The target was a thymidylate kinase-like domain-containing protein from the Patescibacteria group.

Target sequence, possibly a single domain of the protein: MVKLSNKVIVLEGLPASGKTILADYLRDNYGFLKINESLGKLGFNNTTNQKIIFQETLKKYDRAKKCKEFAIIDRGYPSMLAWDYCAEELGYAKDLNEKTIWVRQALNQNKLFEPYLYIYLLIKPQQSLKRRPRKETKIDVWSGKIGMQYCFSYYEDFFQNFSDKNFLSVKSDIPVKKIAKIIMNKIGIDFN

Starting nanobody (VHH), numbered sequentially like the target rather than by an antibody scheme: QVQLQESGGGLVQPGGSLRLSCAASGDTFSINNVGWYRQAPGHQRELVAVKIGFILAVYTESVKGRFTISRDNARKMVYLQMNSLKPEDTAVYYCNAGKKTGFFLIISGDDYWGQGTQVTVSS

Modelled complex:
Amino acid sequence: MVKLSNKVIVLEGLPASGKTILADYLRDNYGFLKINESLGKLGFNNTTNQKIIFQETLKKYDRAKKCKEFAIIDRGYPSMLAWDYCAEELGYAKDLNEKTIWVRQALNQNKLFEPYLYIYLLIKPQQSLKRRPRKETKIDVWSGKIGMQYCFSYYEDFFQNFSDKNFLSVKSDIPVKKIAKIIMNKIGIDFN
Amino acid sequence: QVQLQESGGGLVQPGGSLRLSCAASGDTFSINNVGWYRQAPGHQRELVAVKIGFILAVYTESVKGRFTISRDNARKMVYLQMNSLKPEDTAVYYCNAGKKTGFFLIISGDDYWGQGTQVTVSS
Repeated sequence: MVKLSNKVIVLEGLPASGKTILADYLRDNYGFLKINESLGKLGFNNTTNQKIIFQETLKKYDRAKKCKEFAIIDRGYPSMLAWDYCAEELGYAKDLNEKTIWVRQALNQNKLFEPYLYIYLLIKPQQSLKRRPRKETKIDVWSGKIGMQYCFSYYEDFFQNFSDKNFLSVKSDIPVKKIAKIIMNKIGIDFN
Repeated sequence: QVQLQESGGGLVQPGGSLRLSCAASGDTFSINNVGWYRQAPGHQRELVAVKIGFILAVYTESVKGRFTISRDNARKMVYLQMNSLKPEDTAVYYCNAGKKTGFFLIISGDDYWGQGTQVTVSS
């Protein structure tokens, strides 16, 4: 097994947790490379071919891997699996097992990798929906209360698999400047 | 160190059921994922099922819908319920636990393995 030590940060969390604001702040104030979405505005919905989403995720990781400076991925493969889990629990899909196998194979082939650090921006489902109200639809499993609860449960379960050296959980109501300071302090310790 | 001990294997007729158990002992705080692999004579060891945390489970296609992995952290136990058994399921079944820093589904030299339990499905 190859363990990669890299300068990649992946932001994860429910919708409206402040991931994009934090990514922009780190880019603008600390020179991080922000890996832009290449799939369009929704990226993760049930009208998009899931193989295409996986291939775009691979491209994001490849771009981040080649960056000499710190790179930020706004939603990595954990978001893809979170969506797939929610869709299956809501009865809209049955392919979570297959998608998880795709991720496993890509990790074994170093086409996906664990970042230097996950930043989990913690927000409760009700607060996420309150911050970004929208009509509940079948095509966006994160648009309703039940789907959002499945997504929350997925993230809580996923991140218990990582040590404190590999992920940082921060409440989404903390000002972005303060979150960035916490991140930069950790980088200073780990890379000095 | 973590020690893993399987039990519950045996001889069963096609269509029958077995439940495998895996008891974990030692420094179980350091483990992450738990799972089951199997190896038939002349074949490579293959994934059967992996439980990641308490929510996500992954199964090889040939057992999906027939096998169920479960985990009881309070008792330090991992289980594999095998229903509708077929002769093709005949193999030695191994319990596996990954170390906390390894991501799920990746086999490494640092994983913990049991000694295996034989499952034989006679035609």

All structures and effects on binding described here are computational predictions, and none has been measured by experiment.

The first candidate, G53A+F104H, was far less likely to bind than the starting design, by the model. In the binder's CDR2, G53 had lain at the edge of contact with target D157, Q160 and N161, while F104 in CDR3 had rested against target T100. The candidate could not be placed with confidence, so its new contacts were unknown. Alanine restricts a backbone more than glycine does, and histidine is more polar than phenylalanine, but either change or both could have been responsible. The starting design remained the parent.

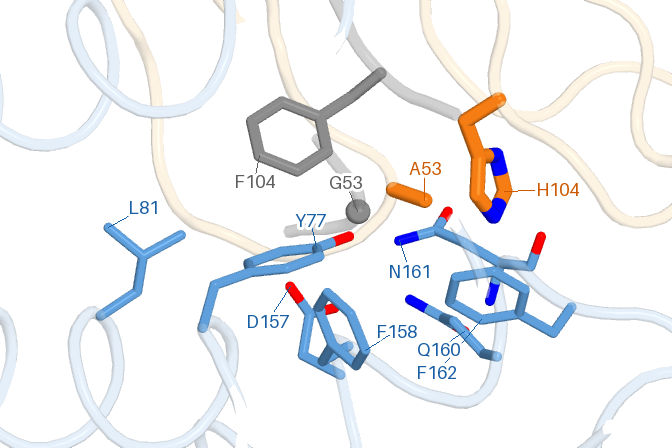
G53A+F104H, laid onto the earlier design's pose near target Y77, L81, D157, F158, Q160, N161 and F162, with old side chains in gray, new ones in orange and target residues in blue. Only one of the repeated predictions is pictured each time, with dashes for its possible hydrogen bonds; the text follows the consensus of the predictions, so the two can differ.

On its own, G53K was predicted to diminish binding severely, and it was discarded. Lysine could in principle have paired with target D157, which the glycine had only grazed, yet no reliable pose emerged. The site may have had too little room for a long side chain, whatever its charge.

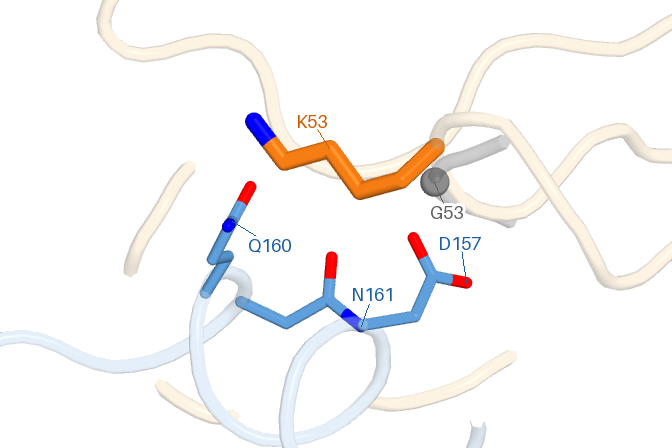
G53K beside target D157, Q160 and N161.

I55L+F104L was predicted to boost binding and became the parent. In CDR2, L55 kept the isoleucine's packing against target Y85, S153 and D157, along with its backbone hydrogen bond to D157. The visible differences lay in CDR3, where L104 left target T100 for V103, R104 and L107, binder F103 gained target L81, and binder I106 gained target N108. A better seating of this loop on a largely nonpolar helical surface was plausible, although the two changes were not separated.

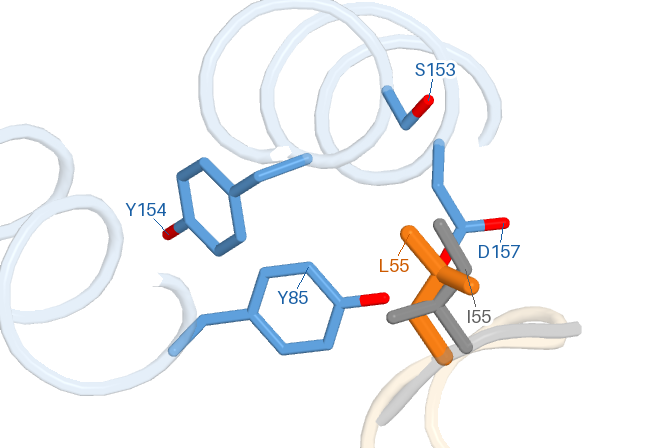
I55L among target Y85, S153, Y154 and D157.

With G53S+V58I, both in CDR2, the nanobody became more likely to bind, by the model, and the pair was carried forward. Serine turned a marginal contact into a hydrogen bond with target D157, as suits a small hydroxyl donor beside a carboxylate. I58 lay against target T100 and I101 as valine had, with one more carbon to bury. Framework K64 gained a hydrogen bond to the backbone of target K94, while binder N32, Y37 and I106 lost their contacts with target N161, R104 and N108, respectively. The new serine bond may have contributed, but its effect was not isolated.

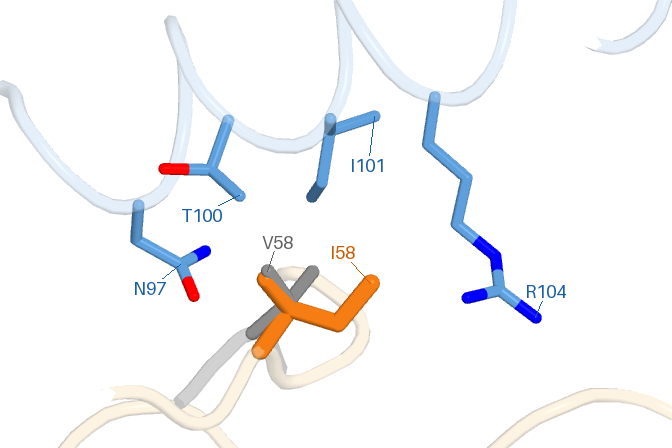
V58I near target N97, T100, I101 and R104.

The CDR3 change L105Y left predicted binding about the same, so the parent was retained. Leucine had packed against target N108. Tyrosine instead met target Y77, L81, T100, L107 and F158 and formed hydrogen bonds to Y154 and, through the backbone, to R104, while binder I106 gained target L107. An aromatic ring suited this patch chemically, and the contacts did not explain why so much added interaction brought no advantage.

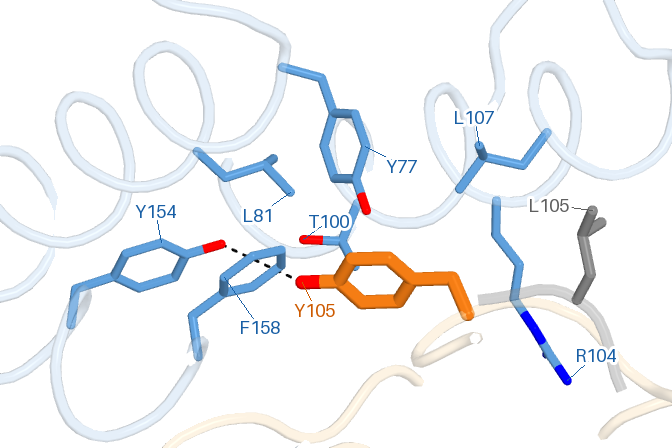
L105Y, with the old binder laid onto the new pose, among target Y77, L81, T100, R104, L107, Y154 and F158.

A boost in binding was predicted for F54R+L104F+L105V, which became the parent. In the preceding parent, L104 had been left only brushing target R104, whereas the restored phenylalanine settled among target Y77, L81, T100, V103, R104 and L107. Binder V105 gave up the leucine's contact with target N108 and stayed at the fringe of R104. In CDR2, R54 kept the backbone hydrogen bond to target D157, an interaction that needs no particular side chain. Burial of the F104 ring was the most conspicuous difference, but the gain could be credited only to the three changes together.

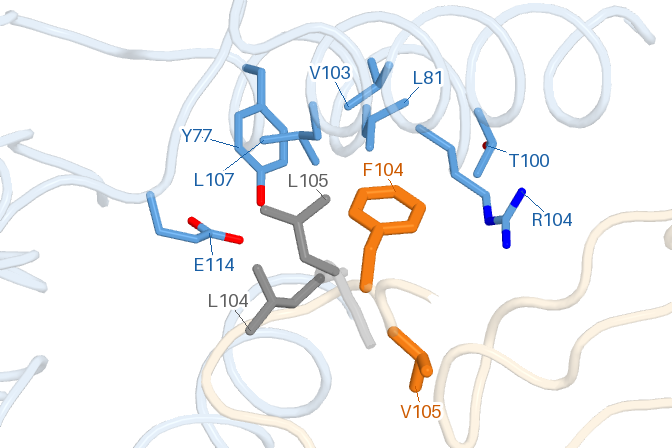
L104F+L105V against target Y77, L81, T100, V103, R104, L107 and E114.

G102T was neither more nor less likely to bind, by the model, and was not kept. This CDR3 glycine had skirted target E114, N161 and F162, and threonine found no stable partner. Little appeared to have been lost or gained at this peripheral position.

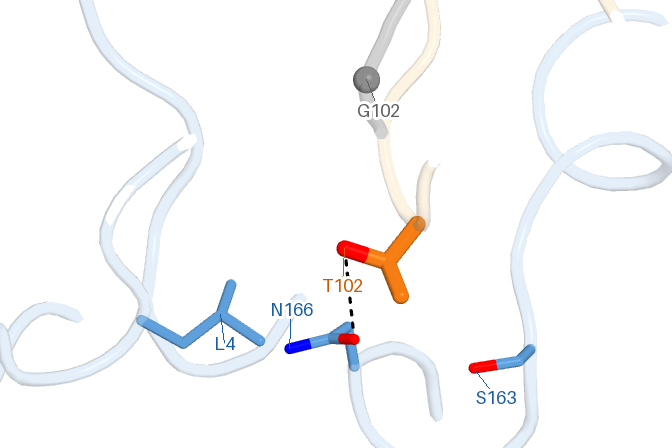
G102T, with the old binder laid onto the new pose, shown with target L4, S163 and N166.

For Y59F+F103Y, predicted binding was essentially unchanged, and the parent stood. In CDR2, F59 preserved the backbone hydrogen bond to target N97, and in CDR3, Y103 packed against target F158, N161 and F162 just as phenylalanine had. Both rings were conserved, and neither the removed hydroxyl nor the added one had an evident role at the interface.

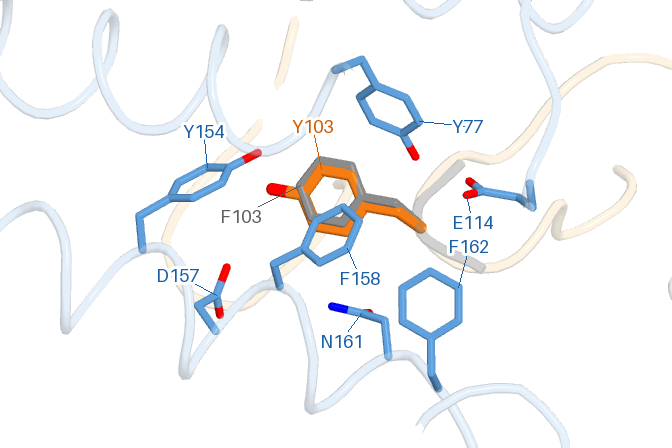
F103Y beside target Y77, E114, Y154, D157, F158, N161 and F162.

S53V+G102M was predicted to diminish binding and was set aside. Valine still touched target D157 but lacked the hydroxyl that had bonded to it, and methionine packed against target E114. Binder R54 gained a salt bridge to target D157, while binder L56 exchanged target Y154 for T100. Each change had put a nonpolar side chain against an acidic residue, a possible cost that the salt bridge did not offset, though their separate effects were unknown.

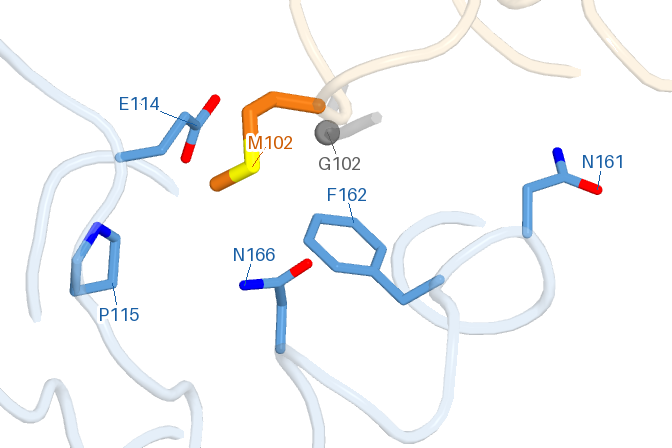
G102M near target E114, P115, N161, F162 and N166.

By the model, R54G+L55F made the nanobody less likely to bind, and it was not adopted. G54 retained its backbone hydrogen bond to target D157. F55 packed against target Y85, S153 and D157 like the leucine before it, but lost its own backbone bond to D157. The larger ring may have displaced the loop, or glycine may have made it too flexible.

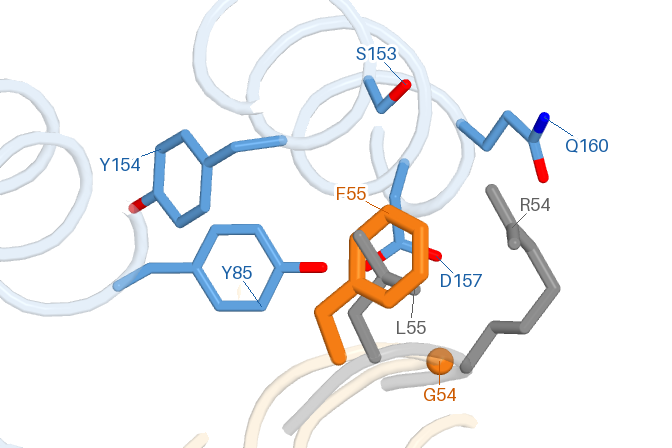
R54G+L55F beside target Y85, S153, Y154, D157 and Q160.

Diminished binding was predicted for F103I, leaving the parent in place. Isoleucine kept the contacts with target F158 and N161 but no longer reached F162. Since tyrosine had preserved that contact, the site appeared to call for the reach and flat face of an aromatic ring, which hydrophobicity alone could not replace.

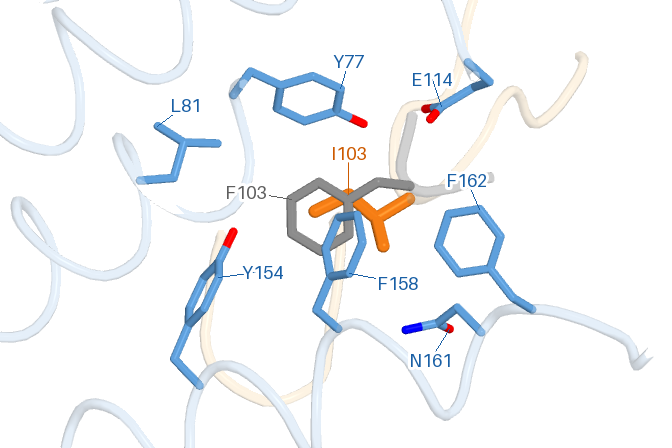
F103I among target Y77, L81, E114, Y154, F158, N161 and F162.

The CDR2 change I52L made no appreciable difference to predicted binding and was not carried forward. Isoleucine had made only glancing contact with target T100, and leucine added an equally faint one with N161. Exchanging isomers probably mattered little where so little of the side chain met the target.

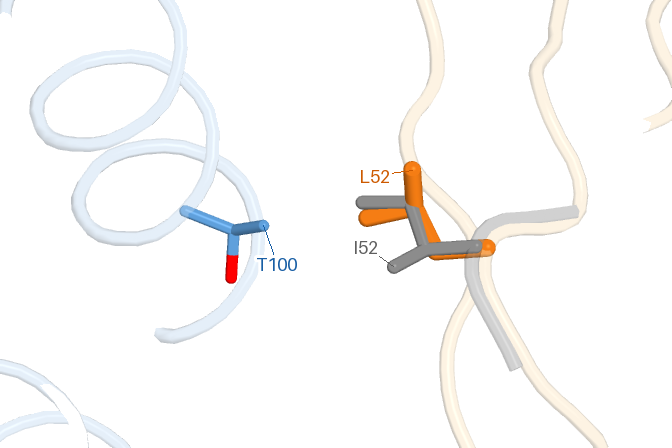
I52L near target T100.

L56I, also in CDR2, was more likely to bind, by the model, and became the parent. Leucine had packed against target L96 and Y154, whereas isoleucine lay against Y85 and Y154, and binder F103 now reached target Y154 as well. Branching closer to the backbone may have fitted the two tyrosines better. The predicted gain came despite the loss of the backbone hydrogen bond between binder L55 and target D157, suggesting that this bond was dispensable when the surrounding packing was good.

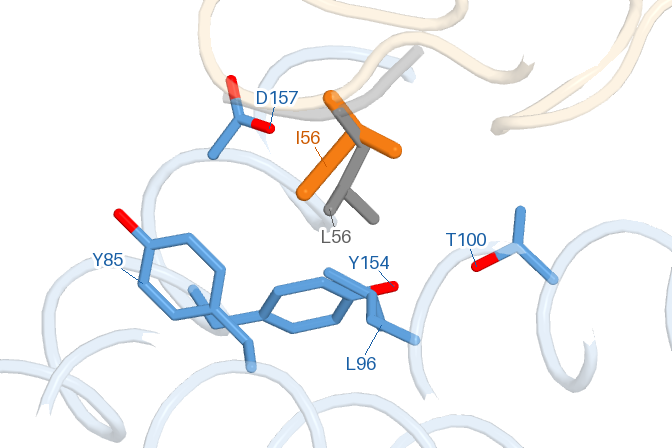
L56I among target Y85, L96, T100, Y154 and D157.

L55V+F104L was predicted to diminish binding sharply and was rejected. V55 touched target Y85 and D157 but lost the leucine's contact with S153. L104 kept target Y77, T100, V103 and L107 but lost R104. Binder F103 gave up target Y154 and gained a backbone hydrogen bond to target E114. Smaller side chains in both loops may have loosened the fit, although these modest shifts did not fully account for so large a fall. F104L had also been part of an earlier predicted gain, so it could not be singled out.

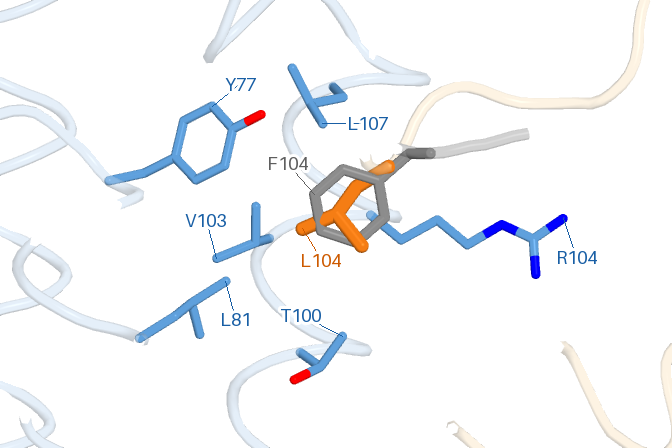
F104L against target Y77, L81, T100, V103, R104 and L107.

L55G alone left the nanobody far less likely to bind, by the model, and the parent was kept. The change removed the side chain that had packed against target S153 and D157, and no dependable pose remained. This suggested that leucine helped anchor CDR2, by filling space against the target helix, steadying the loop, or both.

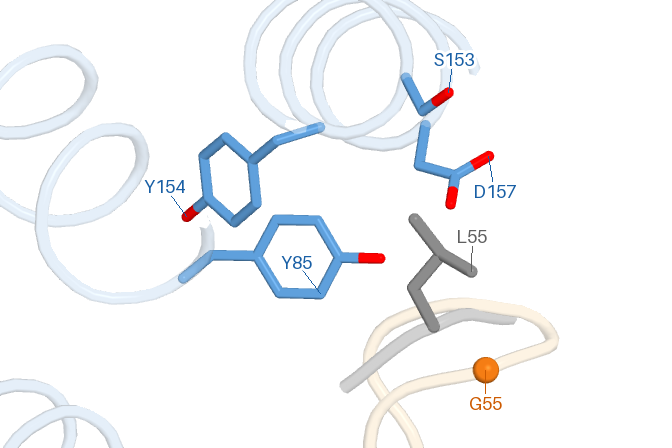
L55G beside target Y85, S153, Y154 and D157.

A large loss of binding was predicted for L55D+Y59K, which was also discarded. The parent's L55 packing against target S153 and D157 and its Y59 backbone bond to target N97 could not be followed, because the candidate's placement was uncertain. Aspartate would have replaced nonpolar packing with a negative charge beside target D157, a likely source of repulsion, but a contribution from lysine could not be excluded.

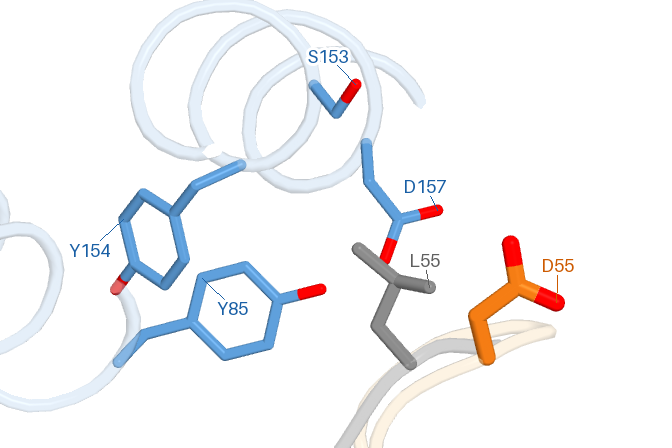
L55D beside target Y85, S153, Y154 and D157.

The best design overall was therefore the parent established by L56I. It carried G53S+F54R+I55L+L56I+V58I+L105V, with position 104 returned to phenylalanine. By the model, it was far more likely to bind than the starting nanobody, and its interface was predicted with confidence.

Final sequence: QVQLQESGGGLVQPGGSLRLSCAASGDTFSINNVGWYRQAPGHQRELVAVKISRLIAIYTESVKGRFTISRDNARKMVYLQMNSLKPEDTAVYYCNAGKKTGFFVIISGDDYWGQGTQVTVSS

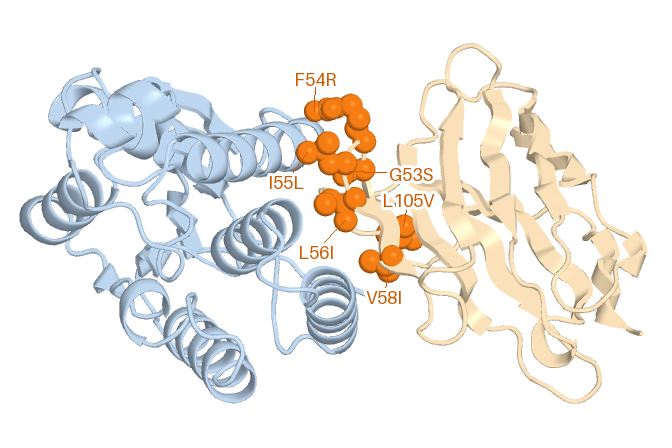
The whole final complex, with the target in pale blue, the binder in pale orange and the side chains that differ from the start as orange spheres.

Taken together, the predictions favored a binder that held this largely helical surface with both CDR2 and CDR3. In CDR2, they favored a small hydrogen-bond donor at position 53 facing target D157, leucine at 55 against target S153 and D157, isoleucine at 56 against target Y85 and Y154, and an aliphatic side chain at 58 over target T100 and I101. Binder positions 54 and 59 bonded through the backbone to target D157 and N97, respectively. In CDR3, they favored an aromatic ring at 103 against target Y154, F158, N161 and F162, and phenylalanine at 104 among target Y77, T100, V103, R104 and L107. Binder K100 added a hydrogen bond to target N161, and binder K64 packed against target N97, though neither was varied. The changes tried at binder positions 52, 102 and 105 offered no predicted gain on their own. The clearest things to avoid, by the model, were lysine at 53, glycine at 55 and the loss of the ring at 103. Alanine or valine at 53, and valine, phenylalanine or aspartate at 55, were also disfavored, but with less certainty because each was tried only alongside another change.